# Designing a nanobody against ThiS

The binder covers a face of the thiamine biosynthesis protein ThiS, from Actinomycetota, made of short strands, neighbouring loops and the C-terminal tail. All structures and binding effects described here come from computer prediction, not laboratory testing.

Target sequence: MPVVRLHGPLRKLAGGGEHRLDGATVVDLLGALERARPAVAGWILDERGHVRRHLNVFVAGDYAEEDTPVADGDRVDVLQSISGGD

Starting nanobody: QVQLQESGGGLVQAGGSLRLTCALSERISSNSLVGWFRQPPGKEREFVASLVWGDGTPHYTDSVKGRFTISRDNAENTLYLQMNSLKTEDTAVYYCAAVVRVDSRKRIQNVYWGQGTQVTVSS

Predicted starting complex, target first:
Amino acid sequence: MPVVRLHGPLRKLAGGGEHRLDGATVVDLLGALERARPAVAGWILDERGHVRRHLNVFVAGDYAEEDTPVADGDRVDVLQSISGGD
Amino acid sequence: QVQLQESGGGLVQAGGSLRLTCALSERISSNSLVGWFRQPPGKEREFVASLVWGDGTPHYTDSVKGRFTISRDNAENTLYLQMNSLKTEDTAVYYCAAVVRVDSRKRIQNVYWGQGTQVTVSS
């Protein structure tokens, strides 16, 4: 399974920094995260199901778009540009 | 186009320190994400640290918290990574990266990478 790594405010809101979830693409995987962790629902994907513009996603250390395929064992880092504390 | 040039890598004993420098060839917007990634031998590249250029608030992967400090110097147009208390598992090629927003209202950005600098920590 891919591993989603959250940082900063999303990490606190989701109750943890690492989440093992199934998903064929970045957006599918992050949708699964929102369903598994309702507290982050709407904070990652917008109302139309797209990854929010201030989020920067890296798959296996490379910058990724929301439709980028995700393989088993991939590390997916979600980085955000939000002022304010951890 | 923004070019990124890393320097400061080398061979160091465990417990030692190194300071990595990433020179940016031109100014970038204040909402740009910048950071460091590393690729250990035989492993995929992994996130180390990041900040937003204008904000300066840093984020770190758990394994480097308290040991590494990311910072930038706007006047020198330079990103730094101060690495203290180095461990053998910190051995990797370190890359700096910049995600430069083209349009703040749309998800449009340019992504730039440096060529990498080798850090080797001997026991």

Numbering runs sequentially along each chain, not by an antibody scheme. Each mutant alters the nanobody and is compared with the working design, the best so far.

## Val99→Leu + Arg105→Glu

In CDR3, Val99 rests against target Tyr63, and the backbone of Arg105 hydrogen-bonds to target Arg53. What is the predicted outcome of this pair?

Greatly impaired binding, with no reliable placement on the target. Added bulk or the charge reversal could be responsible.

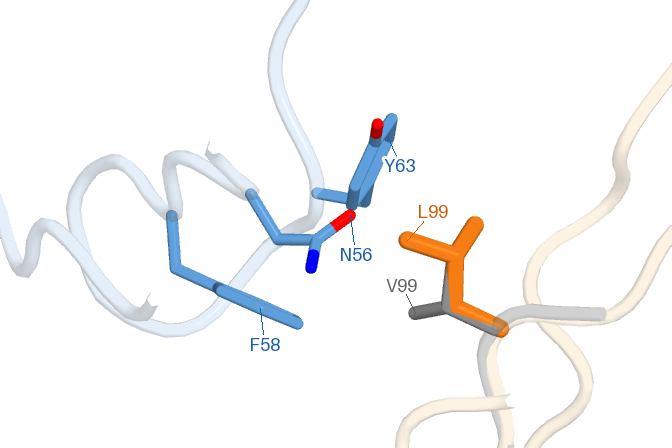
Val99→Leu is overlaid on the earlier pose near target Asn56, Phe58 and Tyr63, with the old side chain gray, the new one orange and target residues blue. Here and below, any dashes link polar atoms that lie close in one sampled model; the description keeps to bonds found in a majority of the models.

## Gln109→Tyr

Gln109, in CDR3, lies against target Tyr63 and hydrogen-bonds to it. Would tyrosine strengthen predicted binding?

No, it would weaken sharply, and the pose becomes uncertain. A rigid ring may not fit where a slender polar chain does.

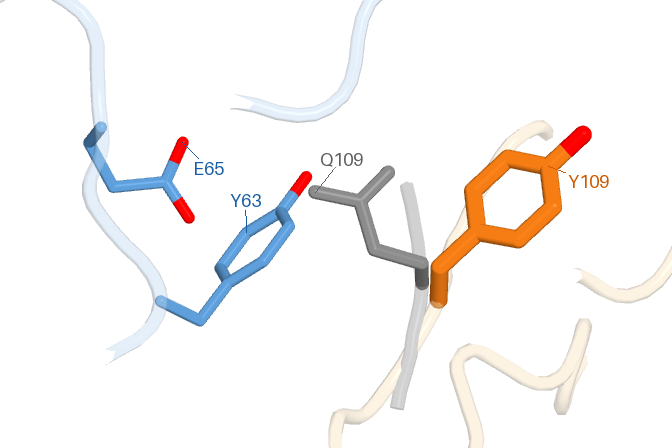
Gln109→Tyr is overlaid on the earlier pose near target Tyr63 and Glu65.

## Val99→Leu + Val111→Pro

Both CDR3 valines contact target Tyr63. How should this mutant rank in predicted binding?

Far below the working design, with no dependable pose. Leucine may crowd the interface, or proline may distort the base of the loop.

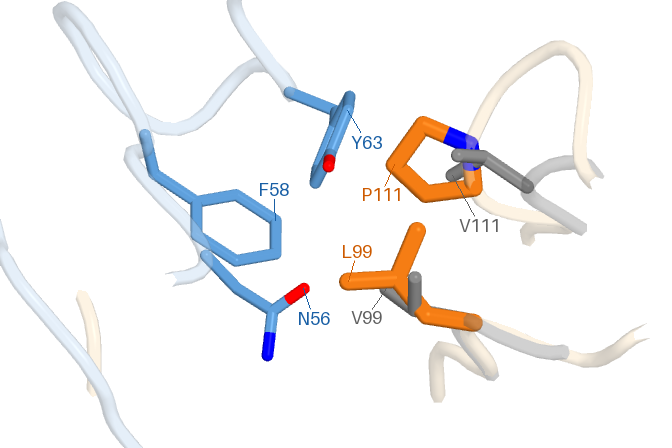
Val99→Leu + Val111→Pro is overlaid on the earlier pose near target Asn56, Phe58 and Tyr63.

## Leu33→Asn + Asp55→Ser

Leu33, in CDR1, sits against target Asn56 and Leu79, while Asp55, in CDR2, meets target Ser83. How would modelled binding shift?

It would likely weaken greatly, and no convincing pose emerges. Losing leucine's hydrophobic contact is a plausible cause, though serine may contribute.

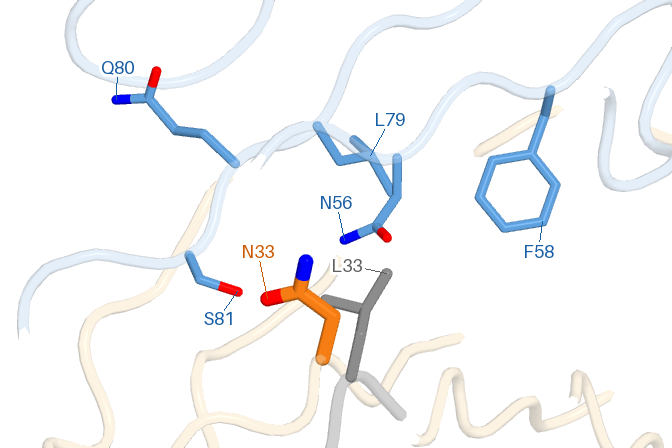
Leu33→Asn is shown with target Asn56, Phe58 and Leu79.

## Arg107→Phe

Arg107, in CDR3, hydrogen-bonds to target Tyr63 and the backbone of target Arg52 and Leu55. Does the prediction favour phenylalanine here?

It disfavours it. The ring leans on target Arg53 but cannot replace those bonds, which probably explains the loss. Binder Gln109 also stops packing against target Tyr63.

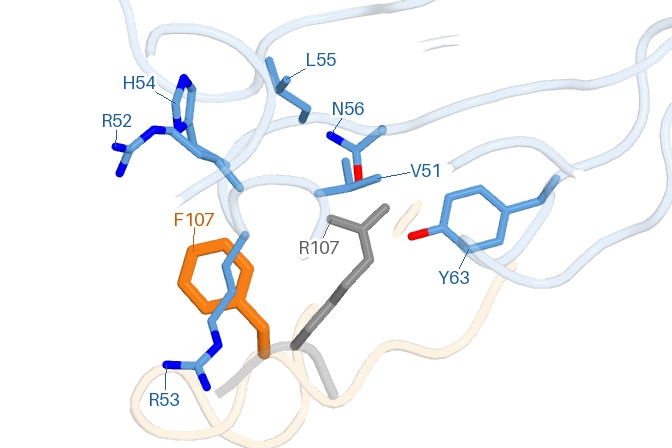
Arg107→Phe is shown with target Arg52, Arg53, Leu55 and Tyr63.

## Leu33→Tyr

What is predicted when tyrosine alone replaces the leucine touching target Asn56 and Leu79?

Severely impaired binding, without a trustworthy pose. The site may suit a compact aliphatic group better than a long ring with a polar tip.

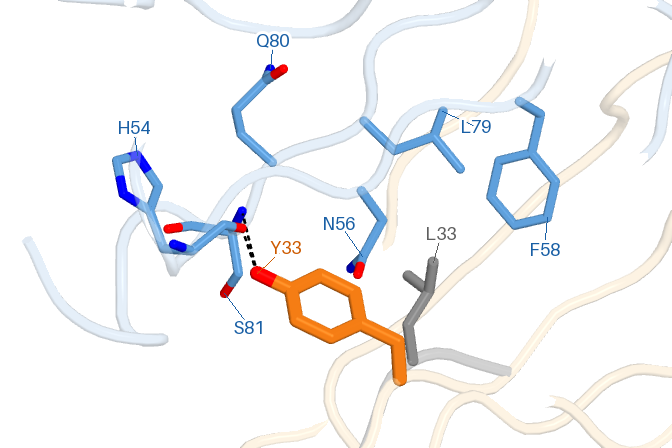
Leu33→Tyr is shown with target Asn56, Phe58 and Leu79.

## Val99→Phe

Val99 adjoins target Tyr63. Would an aromatic neighbour for that ring strengthen predicted binding?

No, it would weaken greatly, and the binder finds no clear position. There is probably too little room for another ring.

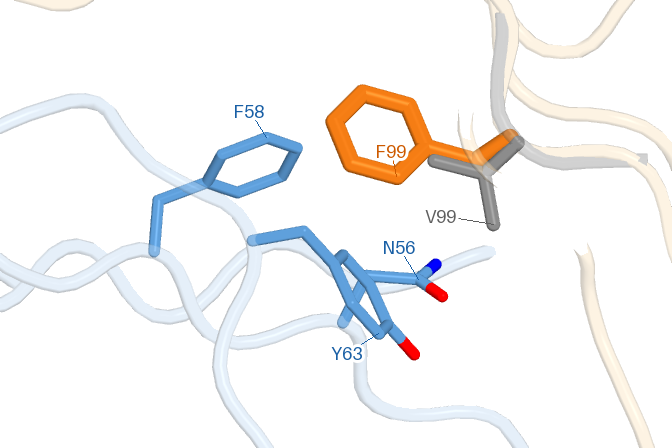
Val99→Phe is overlaid on the earlier pose near target Asn56, Phe58 and Tyr63.

## Leu33→Tyr + Lys106→Tyr

Leu33 contacts target Asn56 and Leu79, whereas Lys106, in CDR3, only grazes target Arg53. Where should this mutant rank?

Far below the working design in predicted binding, again without a reliable pose. Leu33→Tyr is damaging by itself, so little can be inferred about position 106.

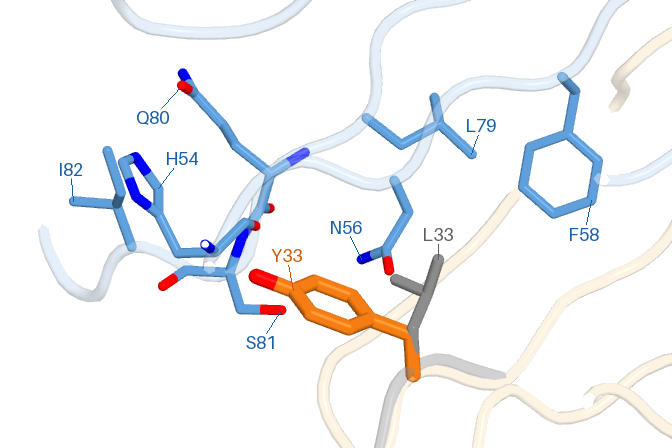
Leu33→Tyr is overlaid on the earlier pose near target Asn56, Phe58 and Leu79.

## Ser50→Ala

Ser50, in CDR2, just brushes target Leu79. How would modelled binding shift without its hydroxyl?

It would probably strengthen, and this mutant becomes the working design. Alanine touches Leu79 just as lightly, so contacts do not explain the gain. A nonpolar group may simply be easier to bury beside leucine.

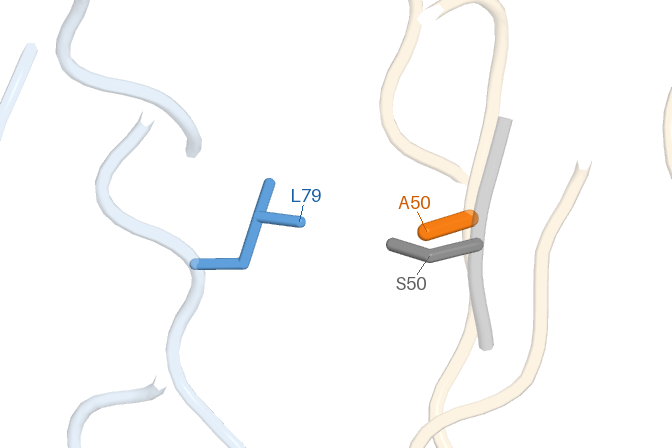
Ser50→Ala is shown with target Leu79.

## Val52→Tyr + Ser104→Glu

Val52, in CDR2, lies against target Ser81, and the backbone of Ser104, in CDR3, hydrogen-bonds to target Arg53. Does this pair favour predicted binding?

It disfavours it. Glu104 keeps the backbone bond, while Tyr52 contacts target Gln80 and Ser81 and hydrogen-bonds to Asn56 and the Ser81 backbone. However, binder Arg101 loses a bond to target Asn56. Tyrosine may displace it, but neither substitution is isolated.

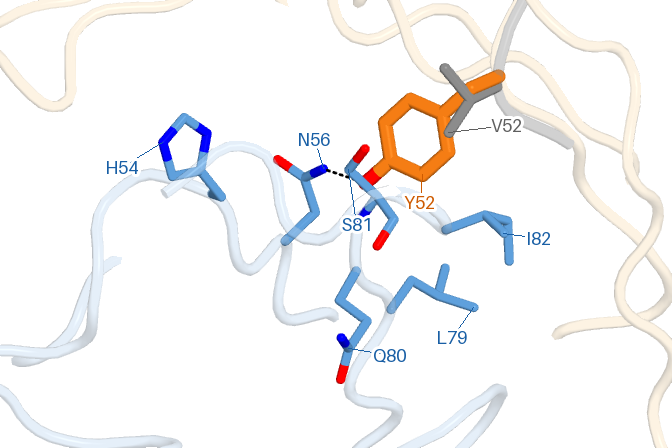
Val52→Tyr is shown with target Asn56, Gln80 and Ser81.

## Leu33→Arg

Leu33 now nestles among target Asn56, Phe58 and Leu79. What outcome is predicted for arginine?

Heavily impaired binding, with the pose unresolved. Burying a charge in this largely hydrophobic patch is probably costly, and all replacements so far suggest a need for leucine's size and nonpolar character.

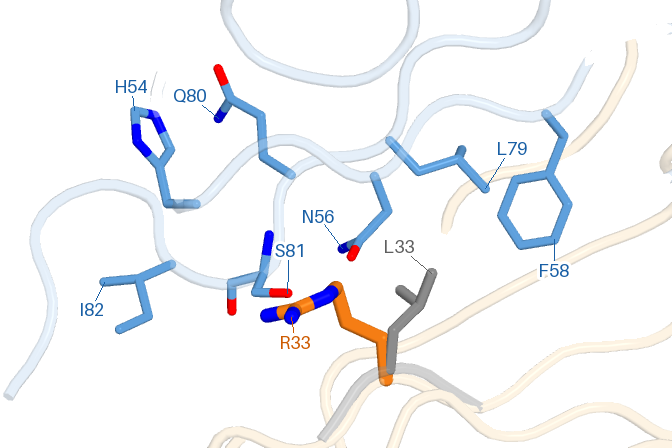
Leu33→Arg is overlaid on the earlier pose near target Asn56, Phe58 and Leu79.

## Asn31→Leu

Asn31, in CDR1, lightly touches target Ser81 and Ile82. Would leucine strengthen predicted binding?

No, it would weaken greatly. Leucine makes no lasting target contact, and binder Leu33, Val99 and Arg101 lose contacts with target Phe58, Tyr63 and Asn56, respectively. Binder Val52 and Gln109 gain contacts, evidently without compensating. Asparagine may help hold the loop's shape.

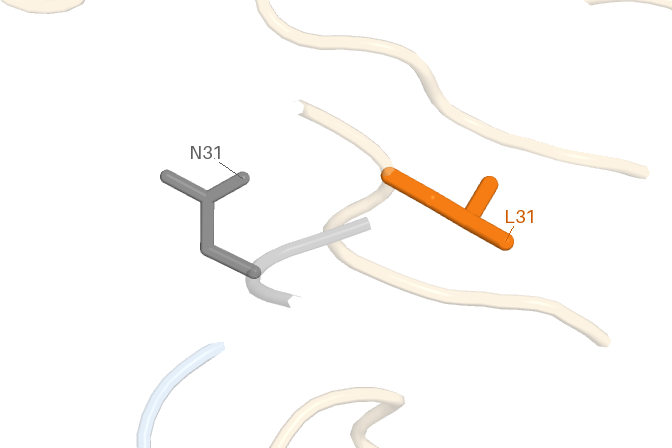
Asn31→Leu is shown with the old binder overlaid on the new pose and no target residue close enough to draw.

## Asp55→Thr + Gln109→Lys

Asp55 currently has no consistent target partner, while Gln109 touches and hydrogen-bonds to target Tyr63. How should this mutant rank in predicted binding?

Above the working design, which it replaces. Thr55 meets target Ser83, and Lys109 hydrogen-bonds to target Asn56 and the backbone of Arg53 and Leu55. Binder Leu33, Arg101 and Arg107 give up some contacts. Lysine's amino group plausibly suits this cluster of oxygen atoms, but the credit belongs to the pair.

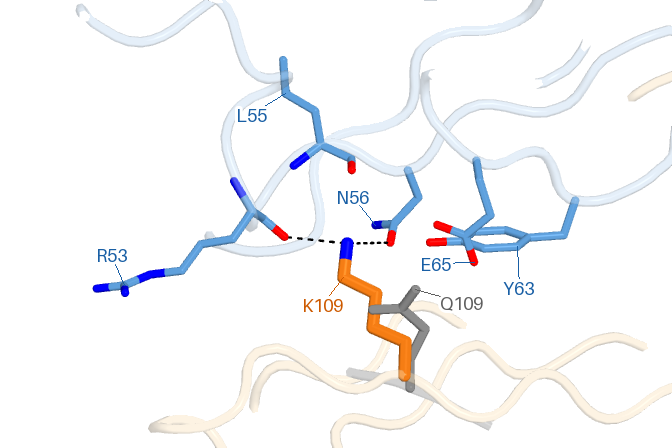
Gln109→Lys is shown with target Arg53, Leu55, Asn56 and Tyr63.

## Thr57→Ile + Lys109→Arg

Thr57, in CDR2, makes no stable target contact, while Lys109 bonds to target Arg53, Leu55 and Asn56. How would modelled binding shift?

It would likely weaken. Ile57 also stays clear of the target. Arg109 keeps the Arg53 and Asn56 bonds and engages Tyr63, but loses the Leu55 backbone, which binder Arg107 picks up along with target Val51 and Arg52. Lysine's smaller tip may fit better, or isoleucine may unsettle CDR2.

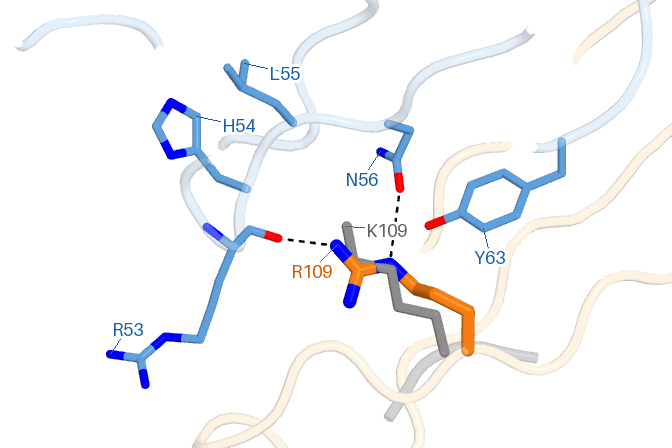
Lys109→Arg is shown with target Arg53, Leu55, Asn56 and Tyr63.

## Ser104→Gly

Ser104 now only skims target Arg53. Does glycine favour or disfavour predicted binding?

Neither, it seems, and the working design stays. Glycine has no persistent target contact, and binder Thr55 lets go of target Ser83, suggesting that neither contact matters much.

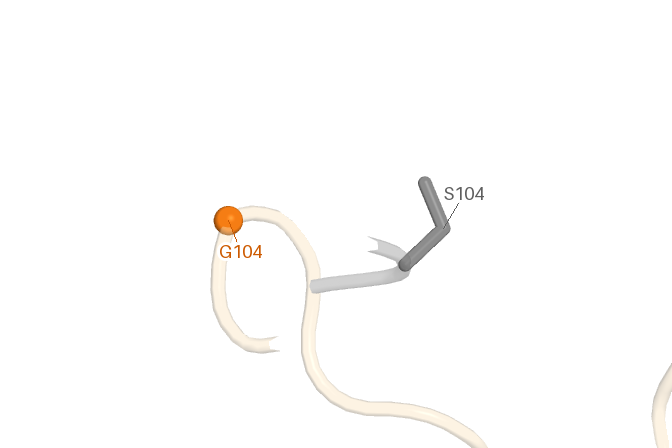
Ser104→Gly is shown with the old binder overlaid on the new pose and no target residue within drawing range.

## Val99→Ile

Val99 now touches both target Phe58 and Tyr63. What is the predicted effect of one extra carbon?

Greatly impaired binding. Isoleucine keeps Phe58 but loses Tyr63. Binder Phe37 and Thr55 part from target Gly61 and Ser83, while binder His59 reaches target Gly8. Every larger residue tried here fares badly, suggesting a tight fit.

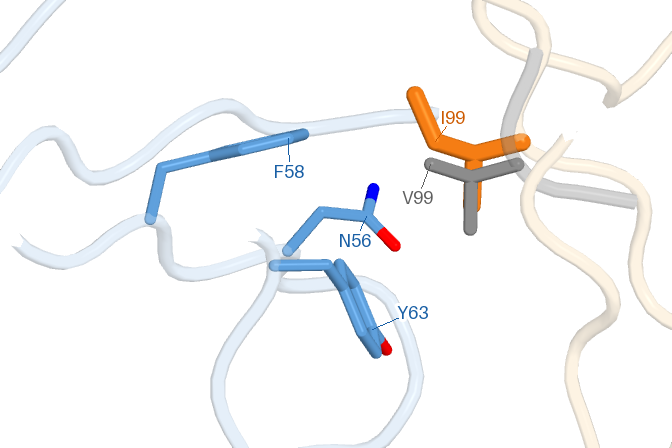
Val99→Ile is shown with target Asn56, Phe58 and Tyr63.

## Val52→Thr

Val52 rests on target Ser81. Would threonine strengthen predicted binding?

Yes, and this mutant becomes the working design. Thr52 keeps Ser81, adds target Ile82 and hydrogen-bonds to its backbone. Binder Ser30 bonds to target Ser83 as Thr55 leaves it, and Leu33 regains target Phe58. Threonine probably helps by adding a hydroxyl while preserving valine's shape.

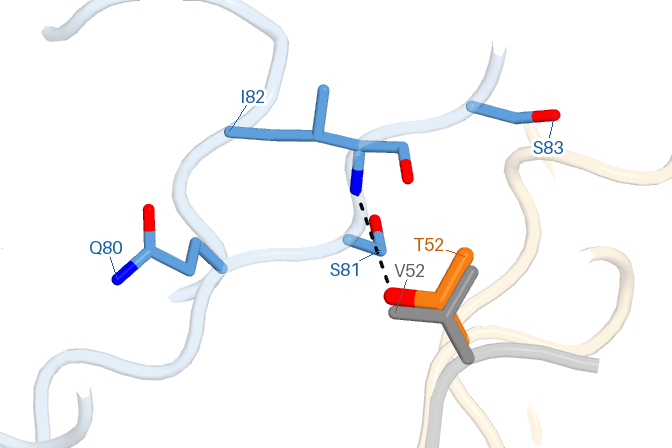
Val52→Thr is shown with target Ser81, Ile82 and Ser83.

## Thr52→Asn + Val111→Phe

Thr52 holds target Ser81 and Ile82, while Val111 contacts target Tyr63. Where should this mutant rank in predicted binding?

Far below the working design. Asn52 bonds to the Ser81 backbone but loses Ile82, and Phe111 touches target Phe58 as well as Tyr63. Binder Ser30, Leu33 and Phe37 lose contacts with target Ser83, Phe58 and Gly61, respectively. The ring may wedge the surfaces apart, or asparagine may grip the tail less well.

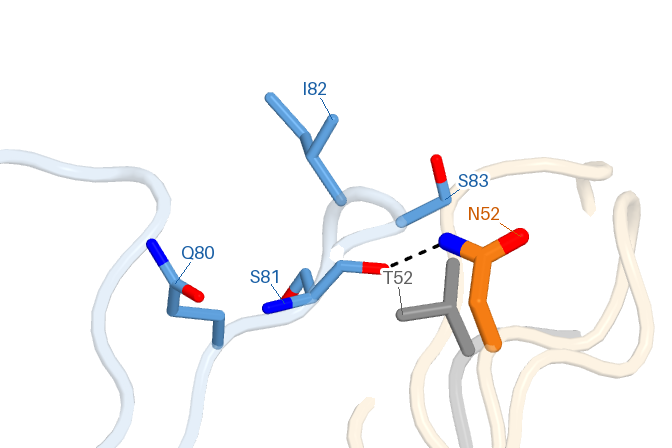
Thr52→Asn is shown with target Gln80, Ser81, Ile82 and Ser83.

## The resulting design

The best design carries Ser50→Ala + Val52→Thr + Asp55→Thr + Gln109→Lys. Its predicted binding is far better than the starting nanobody's, and its interface is modelled with confidence.

Final sequence: QVQLQESGGGLVQAGGSLRLTCALSERISSNSLVGWFRQPPGKEREFVAALTWGTGTPHYTDSVKGRFTISRDNAENTLYLQMNSLKTEDTAVYYCAAVVRVDSRKRIKNVYWGQGTQVTVSS

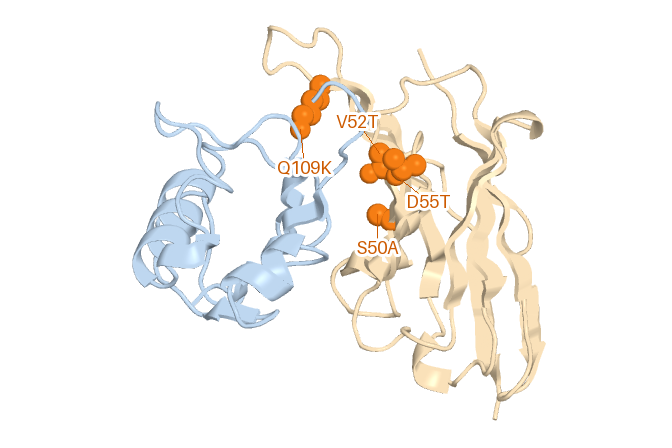
The final complex shows the target in pale blue, the binder in pale orange and the changed side chains as orange spheres.

## What this target wants from a binder

The predictions favour snug aliphatic side chains over target Phe58, Tyr63 and Leu79: leucine at binder position 33 and valine at 99, with Val111 alongside and alanine at 50. Binder framework residues Phe37, Phe47 and Trp113 extend this packing, and Arg45, Glu46 and Asp62 form salt bridges with target Asp62, Arg75 and Arg11, respectively, though none of these was varied.

Around that core, the predictions favour well-placed hydrogen-bond donors. Binder Arg107 reaches the target's Val51 backbone and Glu66, Lys109 (introduced with Thr55) serves the Arg53–Asn56 stretch, and Thr52 holds the tail at Ser81 and Ile82.

They argue against enlarging binder position 99, putting polar, charged or aromatic residues at 33, placing rings at 107 or 109, and swapping Asn31 for leucine. Extra contacts at one position are no assurance of better predicted binding when others are lost elsewhere.